Researcher: The target is a winged helix-turn-helix transcriptional regulator from Rhodospirillales, or possibly one domain of it. The site is a mostly helical surface, and the binder is an antibody Fv.

Target: MSTSKKIMSDILDETGGCVCLNLRGAARAVTQFYDGILKPSGLKVTQFSVLAAVATEGLASMTTISKTLVMDRTTLTRNLKPLFDRGLVKEGKNGADRRQRQISLTREGQAALSKALPLWEEAQKQFLSGIGYARWQGMLRLLNETIKLSN

Starting design: VH: EVQLVESGPALVKPTQTLTLTCSFSGFDIDTQLVIISWIRQPPGKALEWLALININPGDKYITYSSSLKTRLTISKDTSKSQVVLTMTNMDPVDTATYYCARVYLDAYRGLLPFALWGRGTLVTVSS VL: QPVLTQPPSASGTPGQRVTISCSGSSSSFADYFVSWYQQVPGTAPKLLIYGNFFRPSGVPDRFSGSKSATSASLAISGLQSEDEADYYCAASLGPNSRVWVFGGGTKLTVL

Predicted complex (target, then binder):
């Protein structure tokens, strides 16, 4: 191992590792776990989350969805495209400005969300019973603090 | 405007069956996820959770209070934008204000329990 | 299914910090999620805290929640006369459980 690689390894050990890489790795692993359980619904967990955010608002702006999901506009646009293509979401009447467009579920979108909901609840139950609900509550607090510190 | 309004009889005799209706407006069950719950409160006493129903078309998810489940039935009539609670074999101890309330699904944080309440309707059970 | 015990009353003076406890009867209470409600006499309850410590939009930040393995607490800082009300905790197993139990309530008097 070169001297540069040895020094980098020691720094990472002392600091507990990269915050960004650890969070991204955990998110990928959890996403794959949820996607596996949601498979019978035909939705991935990110699609479920977008549909749930829209359903909560009824008629939701791109700004509101982006804020709710902690997702930039480019990423949200990419996630919305397959939902539009499948007819699960539609634009509202106030679509004069693309940046101000409003999104709602179609009846097909609501039906897909309803079908996915018990599967998502099963994924929640399996994951949270494994880690422990109390420990998850503490982790939620830290995740919210992490989001605030990153602004 | 999003609203929940309870309706039903003000007076019920012991042993009769109570039927309560929660009428809802200002949201669209074809495009939103809607979950309605019933809670009661005897005069001067604590809140008691009764039942919950997901009212979206085709959804059949229902839960009941374990102590009261043999007396409770919750159902929905989506064409009338209503949820109906029936409670059999009423007794004076069932005298209470009955509320309907909405549970929201927050995509990020999970369920928001009872984030919107109706005004309640007082039901007196007296011989 | 825990039994939730709250003190029947609490009091404080304007500007003080008060706490209202909610004790669970079961060792599994650590796994329960707690919500808090304010009820002004003659009105319907209002959600103050959910998921042990989250505030919904529109609830002042002087209301806060906390939770341990056996109890939960609602804290009210900068106590105001309009905070005089009944306060209820409710608990459910997990963040997406659809079964709840309520505590007995606490009457808060602002002196």
């Amino acid at each position: 191992m070169s001297t540069s690689k040895k020094i980098m390894s020691d720094i990472l050990d002392e600091t507990g590792g990269c915050v960004c890489l650890n969070l991204r790795g955990a998110a990928r692993a959890v996403t794959q776990f949820y996607d596996g359980i949601l498979k019978p619904s035909g939705l991935k967990v990110t699609q479920f989350s977008v549909l749930a955010a829209v359903a909560t608002e009824g008629l939701a702006s791109m700004t509101t969805i982006s804020k709710t999901l902690v997702m930039d506009r480019t990423t949200l646009t990419r996630n919305l495209k397959p939902l539009f293509d499948r007819g699960l979401v539609k634009e509202g009447k106030n679509g004069a400005d693309r940046r101000q467009r409003q999104i709602s579920l179609t009846r097909e979108g609501q039906a897909a969300l309803s079908k996915a909901l018990p599967l998502w609840e099963e994924a929640q139950k399996q994951f949270l019973s494994g880690i422990g609900y109390a420990r998850w509550q503490g982790m939620l607090r830290l995740l919210n603090e992490t989001i605030k510190l990153s602004n | 405007e999003v609203q929940l309004v309870e309706s039903g009889p003000a007076l019920v005799k012991p042993t009769q069956t109570l039927t309560l209706t929660c009428s809802f407006s200002g949201f669209d069950i074809d495009t939103q996820l809607v979950i309605i719950s019933w809670i009661r409160q005897p005069p001067g006493k604590a809140l008691e959770w009764l039942a919950l129903i997901n009212i979206n078309p085709g959804d059949k998810y229902i839960t009941y209070s374990s102590s009261l489940k043999t007396r409770l039935t919750i159902s929905k009539d989506t064409s009338k934008s209503q949820v109906v609670l029936t409670m059999t074999n009423m007794d004076p101890v069932d005298t209470a204000t009955y509320y309907c309330a909405r549970v929201y699904l927050d995509a990020y944080r999970g369920l928001l329990p009872f984030a919107l309440w109706g005004r309640g309707t007082l039901v007196t059970v007296s011989s | 299914q825990p039994v939730l015990t709250q003190p029947p009353s609490a009091s404080g003076t304007p500007g003080q910090r008060v706490t209202i406890s909610c004790s669970g009867s079961s060792s599994s209470f650590a796994d329960y999620f707690v919500s808090w409600y304010q009820q002004v006499p003659g009105t319907a309850p209002k959600l103050l805290i959910y998921g042990n410590f989250f505030r919904p939009s529109g609830v002042p930040d002087r209301f806060s929640g906390s939770k341990s393995a056996t109890s939960a607490s609602l804290a009210i800082s900068g106590l105001q006369s309009e905070d005089e009300a009944d306060y209820y905790c409710a608990a459910s197993l997990g963040p997406n459980s659809r079964v709840w139990v309520f505590g007995g309530g606490t009457k808060l008097t602002v002196l």

Modeller: All structures and binding outcomes here are computed rather than measured. Binder residues are marked HC or LC for heavy or light chain, and unmarked residues are the target's. Numbering runs sequentially along each chain.

Researcher: Does LC F33N improve recognition of the target?

Modeller: No, predicted recognition is far worse than for the starting design. LC Phe33 in CDR-L1 rests against Tyr133 and Gln137, and with asparagine there the binder has no reliable placement. A small amide probably cannot replace the ring's broad surface.

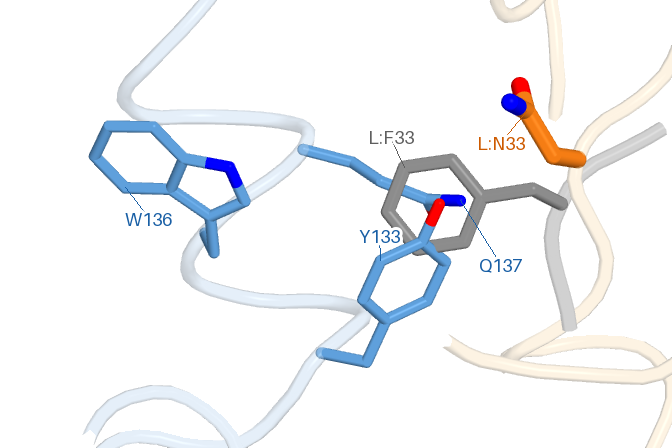
LC F33N with target Tyr133, Trp136 and Gln137, showing the old side chain in gray, the new in orange and target residues in blue. Dashes in these pictures mark polar contacts in a single prediction; some don't hold up in repeat predictions, and the text doesn't count them.

Researcher: If we swap in HC N56Q/L105F, does the binder hold on any differently?

Modeller: Not really; the modelled hold is about the same, so neither mutation is kept. In CDR-H3, HC Phe105 retains leucine's backbone hydrogen bond to Thr56 and its Trp120 contact, and adds Phe48, Ala52 and Leu117. But in CDR-H2, HC Gln56 only grazes Gln110, where asparagine packs, and HC Ala107 leaves Ala52 and Ala53. Gains and losses may cancel.

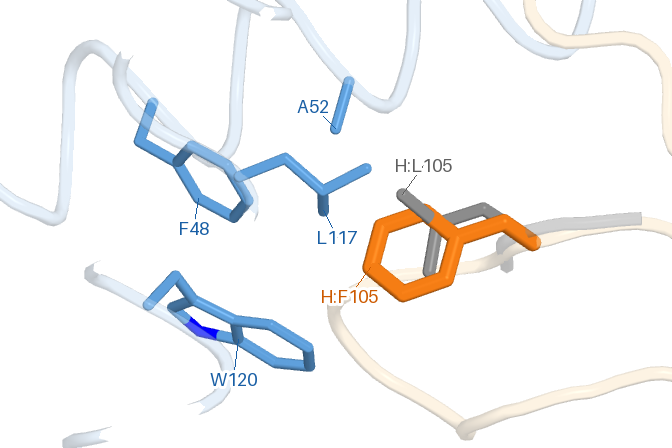
HC L105F with target Phe48, Ala52, Leu117 and Trp120.

Researcher: Does LC L93G disrupt association with the target?

Modeller: Yes, predicted association is severely disrupted. LC Leu93 in CDR-L3 lies against Tyr133, and the mutant yields no trustworthy complex. Glycine removes that nonpolar side chain and may also loosen the loop.

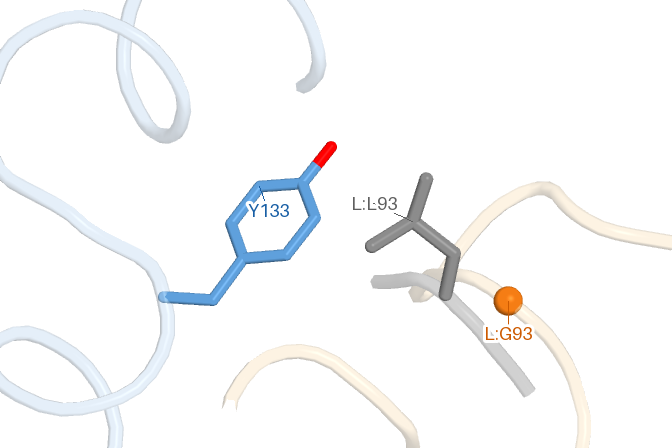
LC L93G with target Tyr133.

Researcher: If we introduce HC D30T, should we expect the binder to improve?

Modeller: No, expect a decline. HC Asp30 in CDR-H1 sits against Arg107 and forms a salt bridge with it, whereas threonine only brushes Arg107 and Gln110. Losing the charge pair is the likely cost.

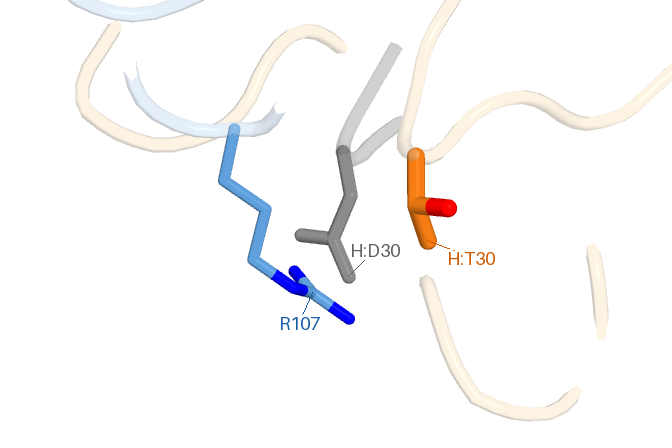
HC D30T with target Arg107.

Researcher: Does HC P57M/LC N96L make this a weaker binder?

Modeller: It is predicted to be stronger, in fact, and becomes the running best. In CDR-H2, HC Pro57 hardly reaches Gln110, while methionine lies against Ser114 and Pro118. In CDR-L3, LC Leu96 keeps asparagine's Glu121 contact and adds Leu117 and Trp120. Both plausibly cover nonpolar surface on this helical stretch, though this mutant cannot separate their contributions.

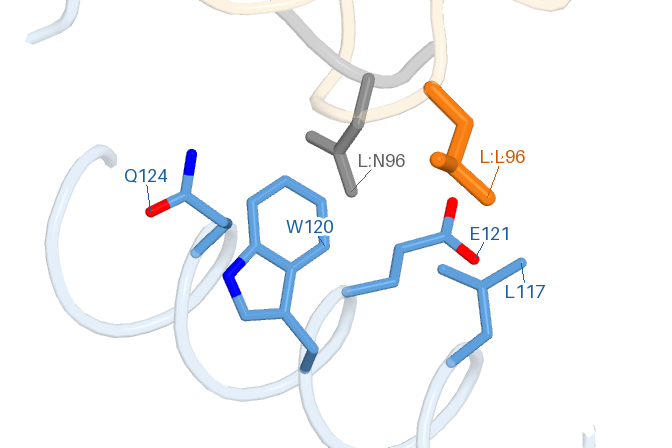
LC N96L with target Leu117, Trp120, Glu121 and Gln124.

Researcher: Does LC G94N confer better recognition?

Modeller: No, computed recognition is essentially unaffected, and glycine stays. LC Gly94 in CDR-L3 skims Tyr133, while asparagine packs against it and makes a hydrogen bond. Nearby, LC Leu96 trades Leu117 for Gln124. The new bond may only repay the cost of taking an amide out of water.

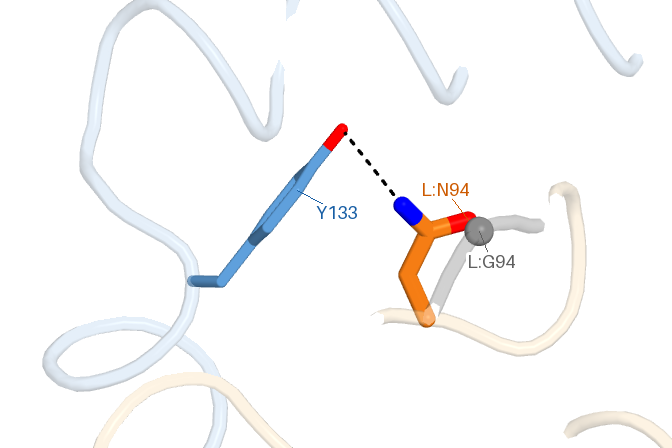
LC G94N with target Tyr133.

Researcher: With HC Y61F/LC Y32P swapped in, does the hold change?

Modeller: Yes, the modelled hold is far poorer. Proline in CDR-L1 loses the backbone hydrogen bond from LC Tyr32 to Gln137. HC residue 61 in CDR-H2 makes only glancing contact either way. The binder shifts, and HC Asp30 and HC Thr31 stop packing against Arg107 and Leu105. Proline's rigid backbone, which lacks an amide hydrogen, could be responsible, but so could the hydroxyl missing from HC Phe61.

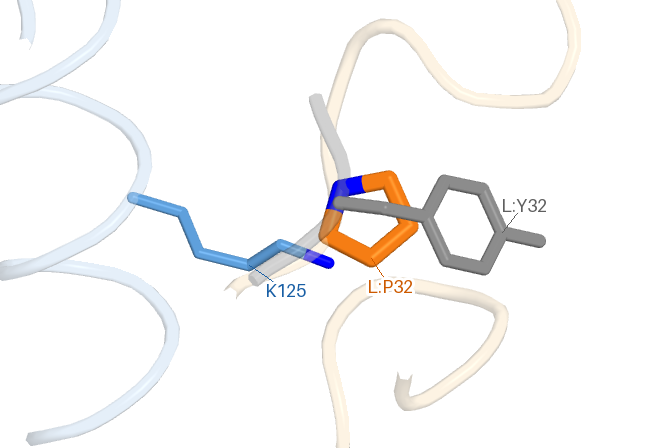
LC Y32P with target Lys125, the old binder laid onto the new pose.

Researcher: Is association disrupted by LC L96D?

Modeller: Yes, predicted association is weaker, so leucine stays. Its packing against Leu117, Trp120 and Glu121 gives way to faint contact with Glu121 and Lys125, and two CDR-L1 backbone bonds to Gln137 disappear. A carboxylate probably suits neither the nonpolar patch nor the acidic Glu121.

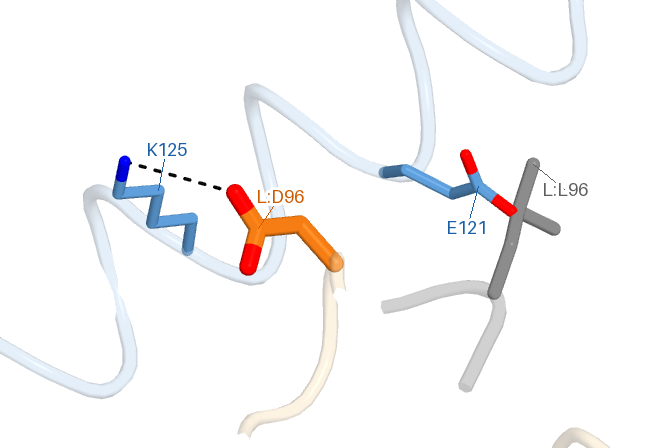
LC L96D with target Glu121 and Lys125, the old binder laid onto the new pose.

Researcher: Should we expect improvement from HC D106N/LC Y32R?

Modeller: No, a decline is expected. HC residue 106 in CDR-H3 still just grazes Thr68, and LC Arg32 keeps the backbone bond to Gln137, so the mutated residues' contacts do not explain it. The effect may be indirect, since LC Leu93 loses Tyr133 and LC Leu96 loses Leu117.

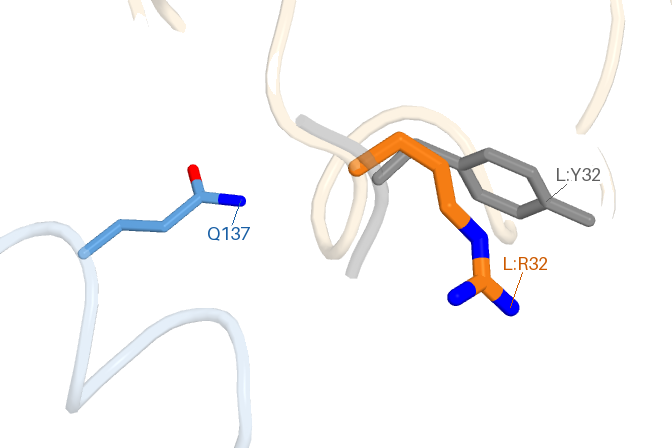
LC Y32R with target Gln137.

Researcher: Does HC L105F on its own weaken the binder?

Modeller: No, predicted binding is stronger, and the mutation joins the running best. Here HC Leu105 offers only its backbone bond to Thr56. Phenylalanine keeps that and settles among Phe48, Ala52, Leu117 and Trp120, apparently filling a hydrophobic pocket. In the earlier pairing, HC N56Q may mask this benefit, although the background also differs.

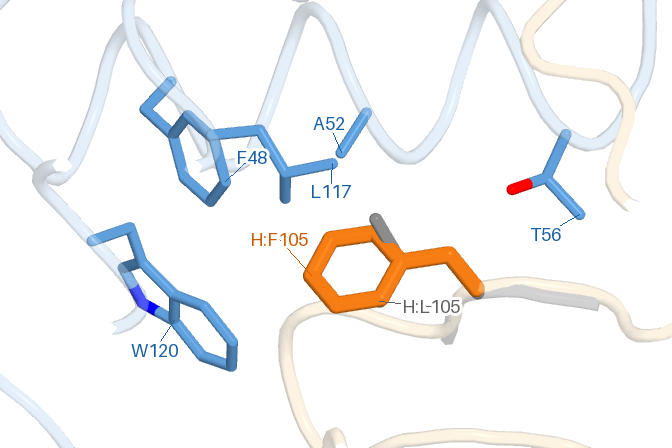
HC L105F with target Phe48, Ala52, Thr56, Leu117 and Trp120.

Researcher: Does HC Y108L improve recognition?

Modeller: No, predicted recognition is about the same, and tyrosine stays. Both side chains at this CDR-H3 position rest on Val70, which suggests that nonpolar contact is enough, without the ring or its hydroxyl.

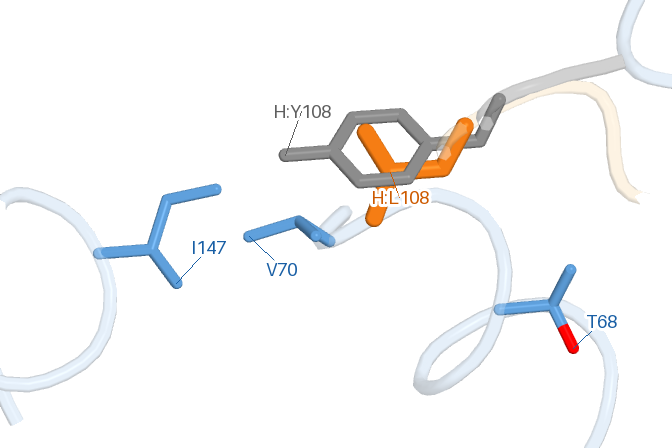
HC Y108L with target Thr68, Val70 and Ile147.

Researcher: If we swap in HC N56S/LC D31I, is the hold any different?

Modeller: Yes, the binder is predicted to lose much of its hold. HC Ser56 replaces packing against Gln110 with a hydrogen bond. In CDR-L1, LC Ile31 keeps the Tyr133 contact and adds a backbone bond to Gln137. However, LC Ala30 and LC Asn52 lose their bonds to Gln137, and LC Leu96 leaves Trp120. Those losses may contribute, but neither mutation can be singled out.

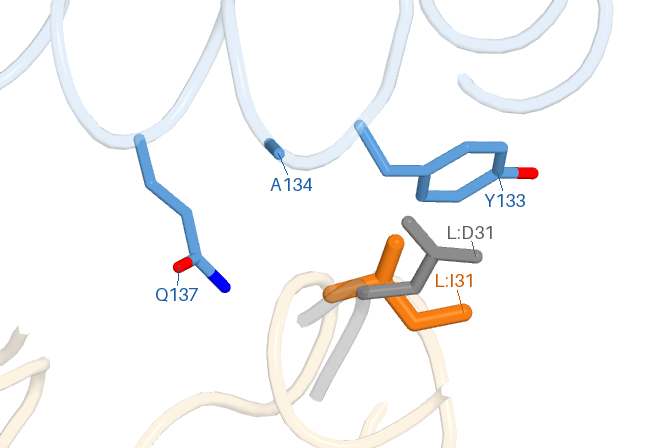
LC D31I with target Tyr133, Ala134 and Gln137.

Researcher: Does LC D31N/P95E disrupt association?

Modeller: No, modelled association is about level, and the running best stands. LC Asn31 stays against Tyr133 and gains a backbone bond to Gln137. In CDR-L3, LC Glu95 turns proline's Gln124 packing into a hydrogen bond and reaches Trp120. LC Ala30 again loses Gln137 and LC Leu96 again loses Trp120, so those two losses alone seem unlikely to explain the previous mutant.

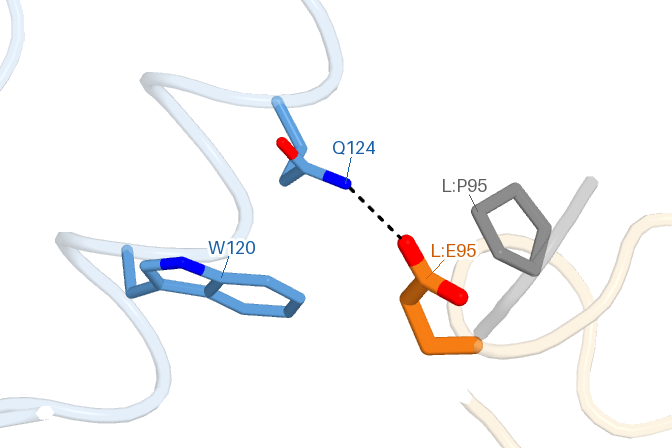
LC P95E with target Trp120 and Gln124, the old binder laid onto the new pose.

Researcher: If we introduce HC R109Q, should the binder improve?

Modeller: No, expect a large decline. HC Arg109 in CDR-H3 only brushes Thr68 and Asn144, and glutamine makes no consistent contact. The binder shifts, with HC Thr31 leaving Leu105 and HC Met57 leaving Pro118. Arginine's faint contacts do not explain so large an effect; it might support the loop's shape or supply useful charge.

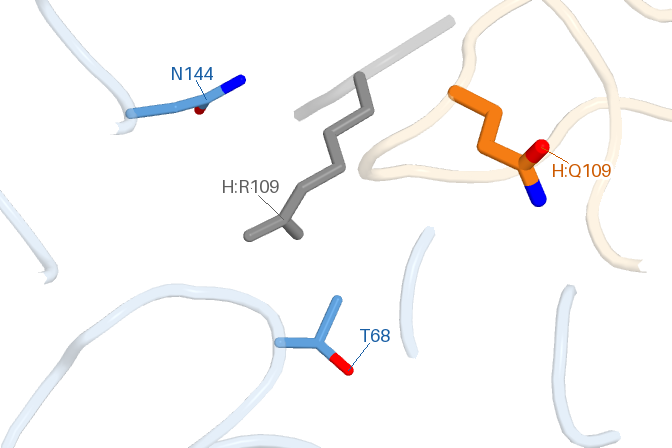
HC R109Q with target Thr68 and Asn144.

Researcher: Is the HC N54Y/Y104R mutant a weaker binder?

Modeller: No, it is predicted to be stronger, and both mutations are kept. In CDR-H2, HC Tyr54 lies against Leu117, which asparagine scarcely reaches. In CDR-H3, HC Arg104 preserves tyrosine's Thr56 contact and adds a salt bridge to Glu57. HC Met57 and HC Tyr61 also close onto Leu117. Burying that leucine, pairing the charges or both could account for the gain.

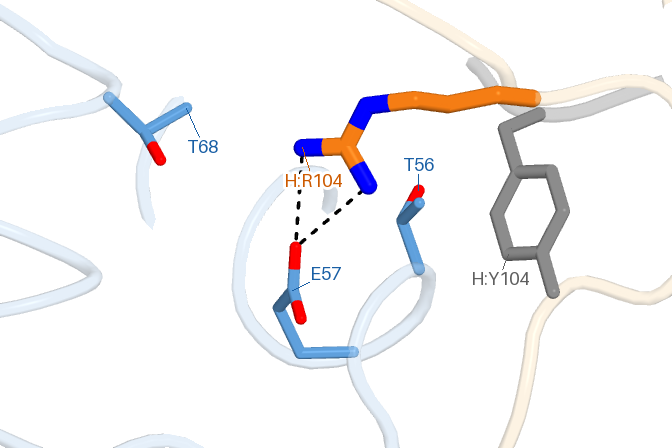
HC Y104R with target Thr56, Glu57 and Thr68.

Researcher: Which design is best overall?

Modeller: The one carrying HC N54Y/P57M/Y104R/L105F and LC N96L. It is predicted to be far better than the start, with a confidently modelled interface.

Final design: VH: EVQLVESGPALVKPTQTLTLTCSFSGFDIDTQLVIISWIRQPPGKALEWLALIYINMGDKYITYSSSLKTRLTISKDTSKSQVVLTMTNMDPVDTATYYCARVRFDAYRGLLPFALWGRGTLVTVSS VL: QPVLTQPPSASGTPGQRVTISCSGSSSSFADYFVSWYQQVPGTAPKLLIYGNFFRPSGVPDRFSGSKSATSASLAISGLQSEDEADYYCAASLGPLSRVWVFGGGTKLTVL

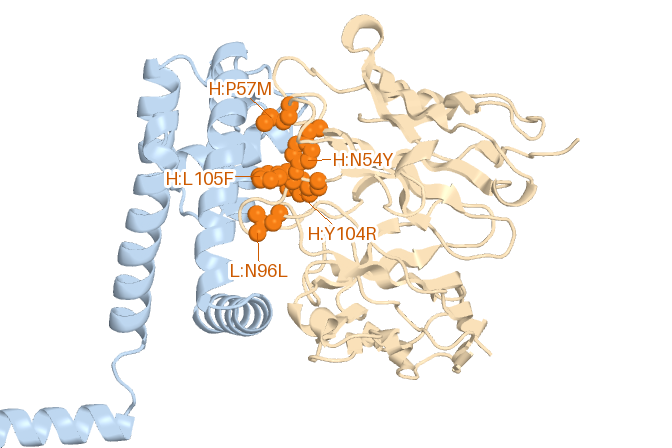
The whole final complex, with the target pale blue, the binder pale orange and side chains that differ from the start as orange spheres.

Researcher: What does this target want from a binder?

Modeller: The predictions favor nonpolar coverage around Leu117 and Trp120. The clearest case is phenylalanine at HC 105, which also reaches Phe48 and Ala52. Tyrosine at HC 54, methionine at HC 57 and leucine at LC 96 fit the same picture, though each arrives with a partner mutation, and LC Leu96 ends up against Glu121, Gln124, Lys125 and Tyr133.

They also favor matched charges, with aspartate at HC 30 facing Arg107 and, less certainly, arginine at HC 104 facing Glu57. Around Tyr133 and Gln137, they favor an aromatic ring at LC 33, leucine at LC 93 and a CDR-L1 backbone able to hydrogen-bond. HC Arg109 is worth keeping despite its sparse contacts, while HC 108 and LC 94 allow some variation.

They disfavor shrinking LC Phe33 or LC Leu93 and placing an acid at LC 96. Paired mutants also suggest caution with proline or arginine at LC 32 and isoleucine at LC 31.